# Mutating a nanobody against a four helix bundle protein

The target is a four helix bundle protein from Alphaproteobacteria, and the sequence used may be a single domain of it.

Target sequence: MEKEGSYIKRAKDLEVYRRAYAVSLELHRATLVFPKIEQYALADQMRRSSKAICANLAEGFAKQTHSRPEFARFISMAMGSCSEVETWISYAFDLGYITQAQRDEWLHAYVHIYGMLVNLRERLK

Starting nanobody (VHH, 115 residues): QLQLVESGGGLVQAGGSMRLSCAASRNIEFFEMGWHRQAPGKQRELVAKILGGATDYADSVKGRFTISRDNTKNTVYLQMNSLKVEDTAVYYCAAYRILSGQTYWGQGTQVTVSS

Modelled complex:
Amino acid sequence: MEKEGSYIKRAKDLEVYRRAYAVSLELHRATLVFPKIEQYALADQMRRSSKAICANLAEGFAKQTHSRPEFARFISMAMGSCSEVETWISYAFDLGYITQAQRDEWLHAYVHIYGMLVNLRERLK
Amino acid sequence: QLQLVESGGGLVQAGGSMRLSCAASRNIEFFEMGWHRQAPGKQRELVAKILGGATDYADSVKGRFTISRDNTKNTVYLQMNSLKVEDTAVYYCAAYRILSGQTYWGQGTQVTVSS
Repeated sequence: MEKEGSYIKRAKDLEVYRRAYAVSLELHRATLVFPKIEQYALADQMRRSSKAICANLAEGFAKQTHSRPEFARFISMAMGSCSEVETWISYAFDLGYITQAQRDEWLHAYVHIYGMLVNLRERLK
Repeated sequence: QLQLVESGGGLVQAGGSMRLSCAASRNIEFFEMGWHRQAPGKQRELVAKILGGATDYADSVKGRFTISRDNTKNTVYLQMNSLKVEDTAVYYCAAYRILSGQTYWGQGTQVTVSS
């Protein structure tokens, strides 16, 4: 973590972190009403994969002071979590657990987050 | 819809402190909450914002103002310390839903700092 200016930068100050965090909270709330069997299956997977984006960003950000390639590797893992949660959203829609509006809004958000992660990783080269 | 009601404004002497509150009509956990202000004849400006513990402040208020939230009470606070005459403005609570880009605004509360 680079110290510069009047305050210390943290992973949660990244725009991509802010967006991923907001979406993960919406997914968490929405999955609570999925059928009981899914609470240990699809709903659990959606909650884990959506939160993993921010968790990987935070861990990678903490390591950047020693290794920019290591930070880039955690960004790549966050990108994988984006693709994973997009898959689960598609299942949730096809199984009738979420509306088309929810599906469209969330998938659009994760496409945007993925692009932001690509750009962030490029800046580490 | 989301409704926001500010309170806590009023008259305060320079160097003094004041706490603003913003009560929301429903759950605010996935909104980016913020305070903006508008002084007479000036454009509205961001003062502070908060999401998931991440805070950001206008340079003019850093170290003097603190934004906080209590999701169990659907309430956002602005603690204002070491107030200056230039802090005189109408303060607006805002809630921003990142996914839609929609912003909800309160009616505003007047803060007047006298010398």

The site is almost entirely helical. Target residues Y17, Y21, A22, V23 and L25 offer nonpolar surface, set among the basic K12, R18, R19 and R29 and the acidic D13, E26 and E105. The binder meets it with its three loops, CDR1, CDR2 and CDR3.

All structures and binding outcomes here are computed, not measured. Each candidate is made from, and compared with, the best design so far, called the baseline.

## CDR1 and CDR2 at the basic edges

The first candidate carries E29D in CDR1, and computed binding goes up. Both glutamate and aspartate form a salt bridge with target R29, and binder N27 now also rests against that arginine. The shorter acid may draw the loop closer while preserving the charge pair. E29D enters the baseline.

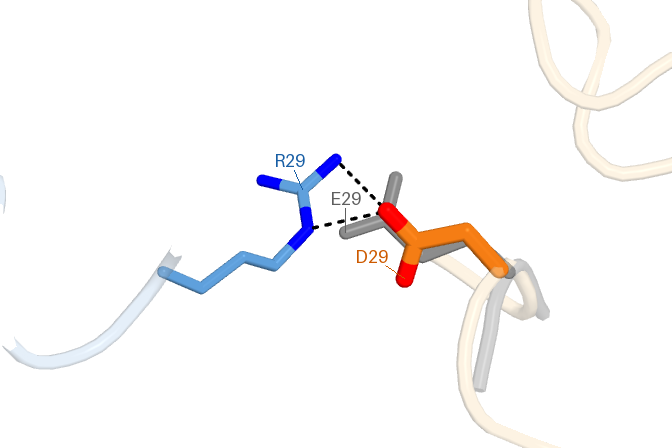
E29D beside target R29, with the old side chain in gray, the new one in orange and the target in blue. In every panel, a dashed line is a polar contact in that particular model; the description keeps to bonds found in a majority of the models.

N27D/A54D is predicted to be harmful. In the baseline, binder N27 lies against target R29, and A54 in CDR2 against target K12. Acids might seem natural partners for these basic residues, yet the candidate has no reliable placement on the target. The cost of stripping water from the new charges is one possible cause, and neither mutation can be singled out.

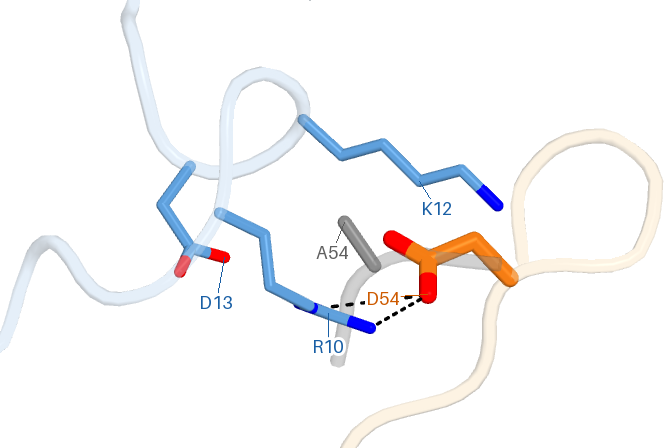
A54D with target R10, K12 and D13.

## CDR3 and the acidic pair

With S100Y in CDR3, computed binding goes down sharply. The serine only grazes target E105, and the tyrosine variant has no dependable binding geometry. A large ring may not fit at this edge of the loop.

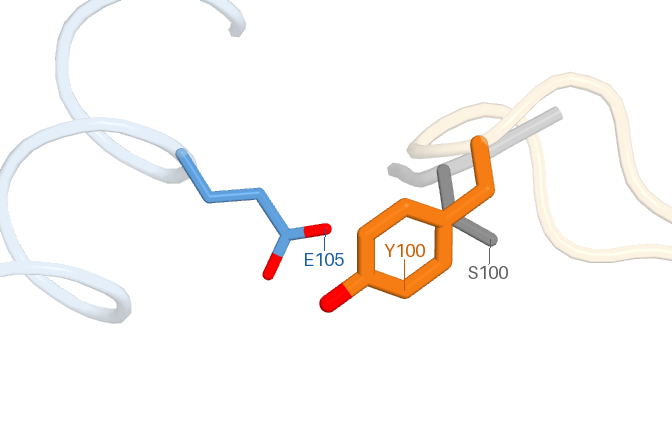
S100Y laid onto the baseline's pose, near target E105.

N27Y/Y96Q/R97K is predicted to diminish binding greatly. Beforehand, binder N27 touches target R29, while in CDR3 Y96 makes no lasting target contact and R97 forms salt bridges with target E26 and E105. Afterwards the binder's position is uncertain. Lysine keeps the charge but may not span both acids as arginine's broad guanidinium group does, although the other mutations could also be responsible.

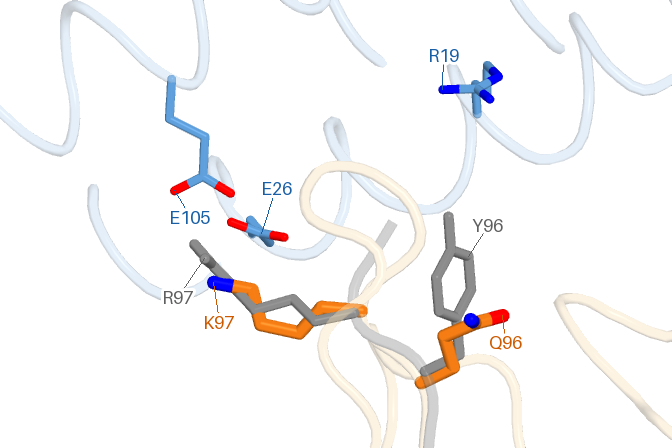
Y96Q and R97K with target R19, E26 and E105.

## The helix face around target L25 and E26

F30V in CDR1 is predicted to boost binding strongly. Phenylalanine lies across target L25, E26 and R29, whereas valine keeps only L25 and E26. Elsewhere, binder L99 gains contact with target A22, and binder L51 loses contact with target R18. A compact nonpolar side chain plausibly lets the loops settle better against the helix. F30V is carried forward.

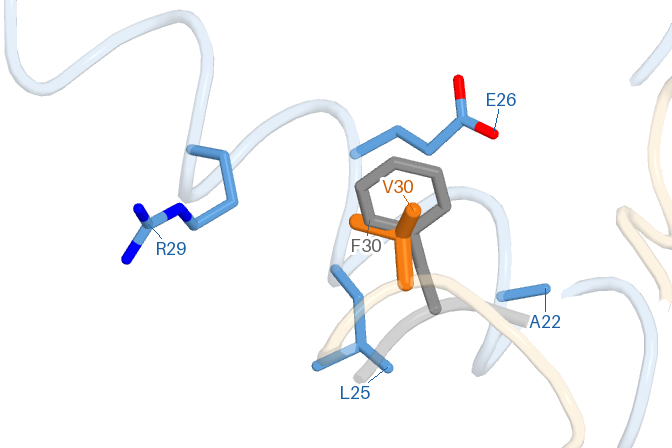
F30V with target A22, L25, E26 and R29.

For A54V/L99V, in CDR2 and CDR3, computed binding goes up. Binder position 54 stays against target K12, with more nonpolar surface to offer the lysine's hydrocarbon stem. Binder V99 retains the leucine's contacts with target V23, E26 and E105 but gives up A22. The contacts do not reveal which mutation helps, and both join the baseline.

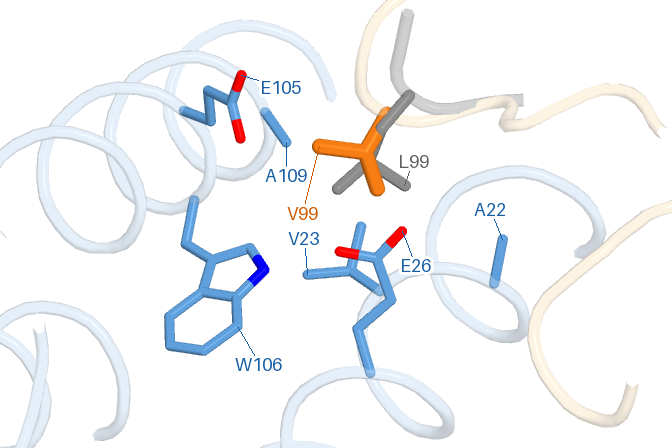
L99V with target A22, V23, E26, E105, W106 and A109.

R97Y is predicted to be very harmful. Tyrosine cannot replace the arginine's salt bridges to target E26 and E105, and no well-defined complex emerges. Because the mutation comes alone, it is good evidence that this acidic pair favors arginine's charge and reach.

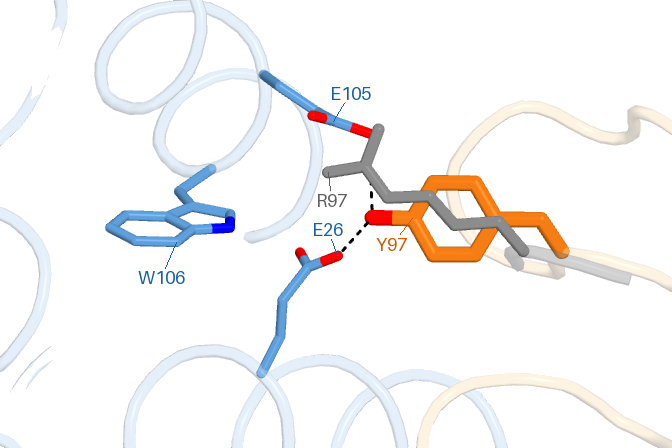
R97Y with target E26, E105 and W106.

V30L/R97N sends computed binding far down. Leucine adds bulk where valine meets target L25 and E26, and the short, neutral asparagine removes the charge facing target E26 and E105. The new contacts cannot be assigned reliably. Losing the arginine is a likely cause, given R97Y, but V30L may contribute.

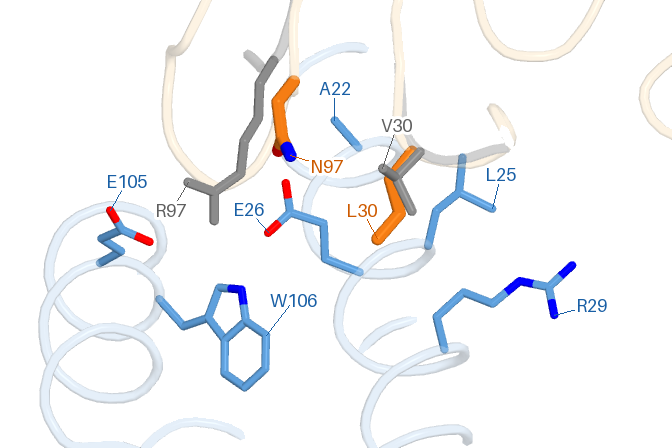
V30L/R97N laid onto the baseline's pose, with target A22, L25, E26, R29, E105 and W106.

## Target Y21 and the rest of the central face

V30F/L51I/V54A is predicted to diminish binding severely. In the baseline, binder V30 meets target L25 and E26, while in CDR2 L51 meets target Y21 and V54 meets target K12. The candidate finds no clear position. It reverses the helpful F30V, which probably explains part of the loss, but the separate effects are unresolved.

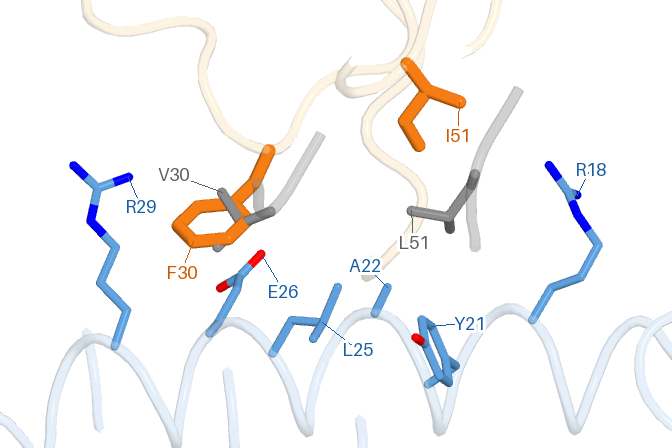
V30F and L51I with target R18, Y21, A22, L25, E26 and R29.

L51F leaves computed binding essentially unchanged. Leucine touches only target Y21, whereas the phenyl ring spreads over target R18, Y21, A22 and L25, and binder V99 picks up target A22. The surface accommodates an aromatic ring, but wider contact brings no clear gain. The baseline keeps L51.

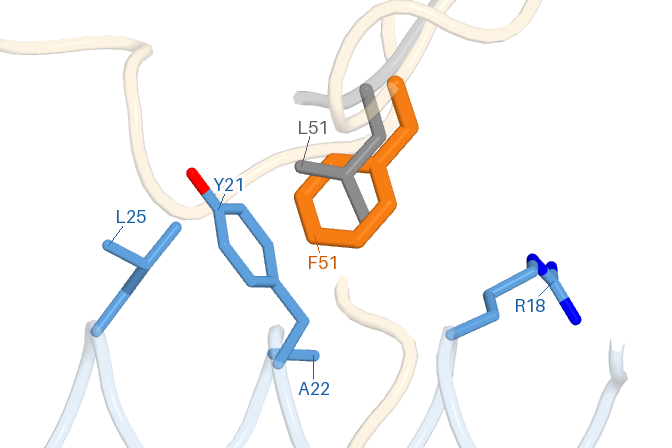
L51F with target R18, Y21, A22 and L25.

D29E/V30S/L51F is predicted to be harmless, with no real benefit. Binder E29 preserves the salt bridge to target R29 and reaches target L25, while S30 only skims target A22, L25 and E26. Binder F51 covers target R18, Y21 and A22, and binder V99 trades target E105 for A22. Gains may offset the looser fit at position 30. The candidate is not retained.

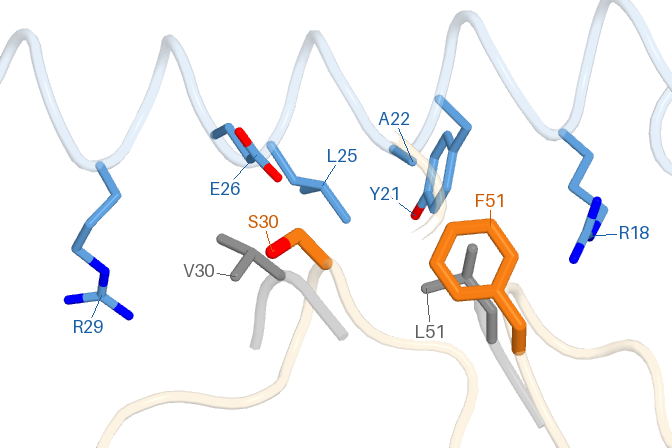
V30S and L51F with target R18, Y21, A22, L25, E26 and R29.

With S100T, computed binding holds about level. Threonine turns the serine's glancing touch on target E105 into fuller contact. The position appears to tolerate an extra methyl group, unlike a tyrosine ring, and the baseline keeps S100.

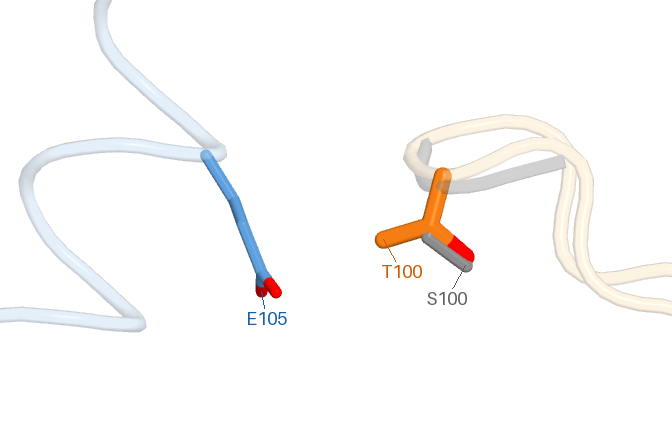
S100T beside target E105.

V30S on its own is predicted to be harmful. Serine still lies against target L25 and E26, and binder K49 no longer sits near the like-charged target R18, so the pattern of contacts does not explain the loss. A small polar group is presumably a poorer partner than valine for target L25.

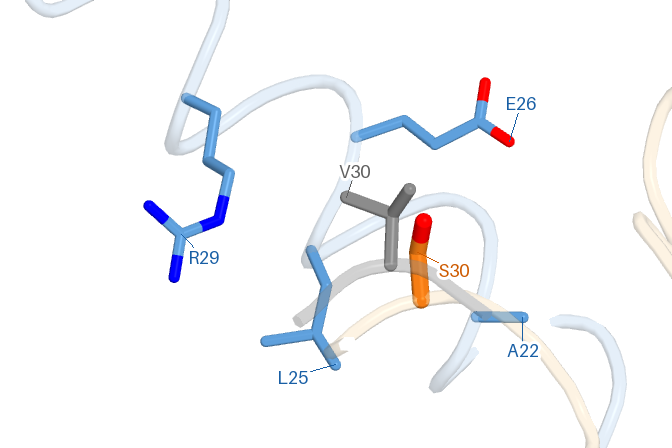
V30S with target A22, L25, E26 and R29.

V30S/L51F/I98V makes little difference to computed binding. In CDR3, valine keeps the isoleucine's contacts with target R18, R19 and A22. Binder S30 brushes the helix lightly, while F51 extends over target R18, Y21 and A22. Both neutral candidates containing V30S also contain L51F, which suggests that the ring compensates for the serine, though each has a further mutation. The baseline is unchanged.

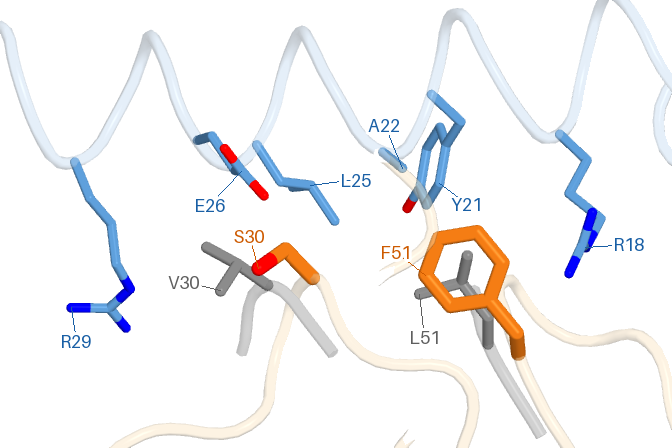
L51F and V30S facing target R18, Y21, A22, L25, E26 and R29.

## CDR2 near target K12 and Y17

N27Y/L51F/G52I is predicted to boost binding. Binder Y27 rests on target R29, which the asparagine scarcely reaches in this baseline, and F51 covers target R18, Y21, A22 and L25. Where glycine only grazes target Y21, binder I52 lies against target Y17 and Y21 and makes a backbone hydrogen bond with target K12. The close approach of binder K49 to target R18 also disappears.

Since L51F alone is neutral, the gain probably depends on N27Y, G52I or their combination with it. Isoleucine suits the nonpolar faces of the target's tyrosines, and an aromatic ring is a common partner for arginine. All three mutations enter the baseline.

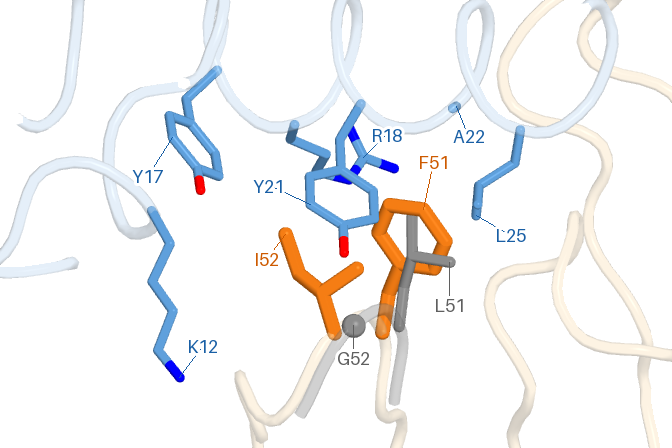
L51F and G52I with target K12, Y17, R18, Y21, A22 and L25.

With Y27E/V30W/I52Y, computed binding goes down steeply. Binder E27 hardly reaches target R29 despite its complementary charge. Binder W30 stretches over target L25, E26 and R29, as the earlier phenylalanine does, and F51 loses target L25. Binder Y52 contacts and hydrogen bonds to target Y21 but gives up target Y17 and K12. Excess bulk at positions 30 and 52 is a plausible cause, although no mutation is isolated.

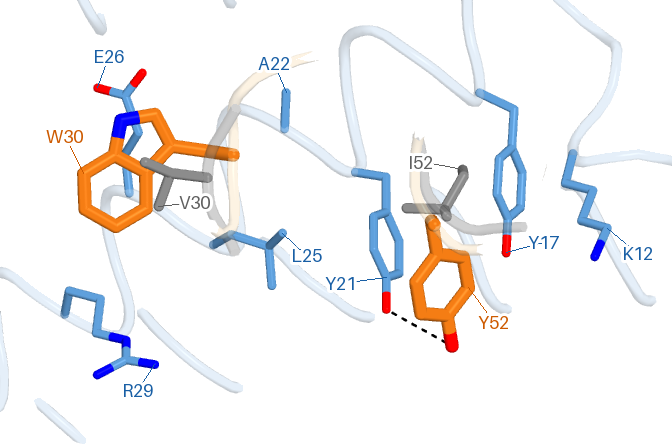
V30W and I52Y with target K12, Y17, Y21, A22, L25, E26 and R29.

I52W is predicted to be highly harmful. Tryptophan keeps target Y21 and reaches target L25, but the contact with target Y17 and the backbone hydrogen bond to target K12 are lost. Tyrosine at this position loses the same interactions, suggesting that large rings displace this part of CDR2.

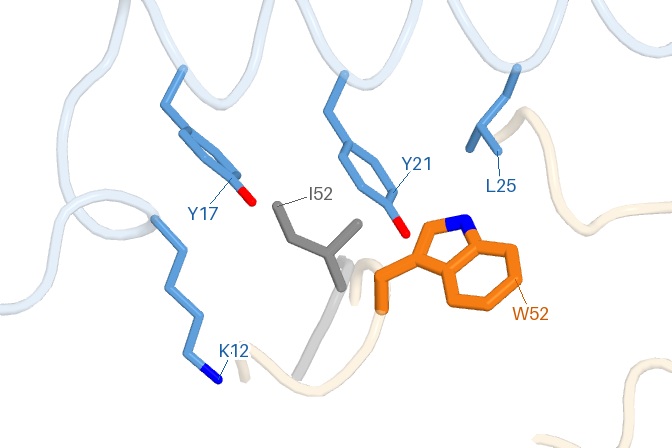
I52W with target K12, Y17, Y21 and L25.

Y27N/I52V/V54A is predicted to diminish binding. Binder N27 stays on target R29 and adds a hydrogen bond to it. Binder V52, however, retains only target Y21, and A54 leaves target K12 for a faint touch on target D13. The contacts point toward CDR2 losing its hold on target K12 and Y17, but the mutations cannot be judged separately.

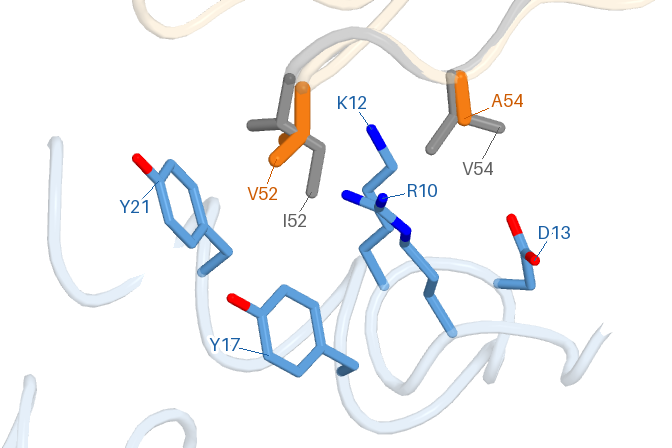
I52V and V54A with target R10, K12, D13, Y17 and Y21.

## The whole interface

The best design is the baseline established by N27Y/L51F/G52I, which differs from the start by N27Y/E29D/F30V/L51F/G52I/A54V/L99V. Its computed binding is far better than that of the starting nanobody, and its interface is predicted with confidence.

Final sequence: QLQLVESGGGLVQAGGSMRLSCAASRYIDVFEMGWHRQAPGKQRELVAKIFIGVTDYADSVKGRFTISRDNTKNTVYLQMNSLKVEDTAVYYCAAYRIVSGQTYWGQGTQVTVSS

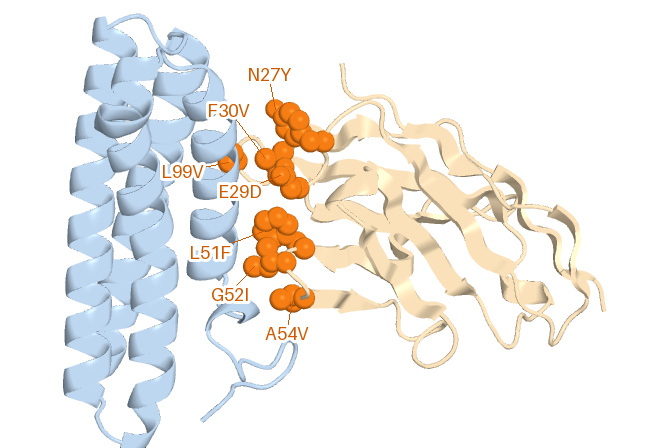
The final complex, with the target in pale blue, the binder in pale orange and side chains that differ from the start as orange spheres.

The predictions favor a binder that combines charge pairs with closely sized nonpolar side chains. Arginine at binder position 97 bridges target E26 and E105, and aspartate at binder position 29 pairs with target R29. Binder E32 pairs with target R18, though no mutation tests it.

Along the helix, the favored binder residues are valine at 30 against target L25 and E26, and isoleucine at 52 against target Y17 and Y21, with its backbone bonded to target K12. Aliphatic residues at binder positions 54, 98 and 99 and aromatic rings at 27 and 51 complete the surface, with less certain individual value.

The predictions disfavor replacing binder R97, placing large rings at 30, 52 or 100, and using serine at 30 without other changes. Candidates that shrink 52 and 54 together or add acids at 27 or 54 also fare poorly, although those mutations appear only in combinations. On this target, neither a nearby opposite charge nor a wider contact patch is enough to ensure better predicted binding.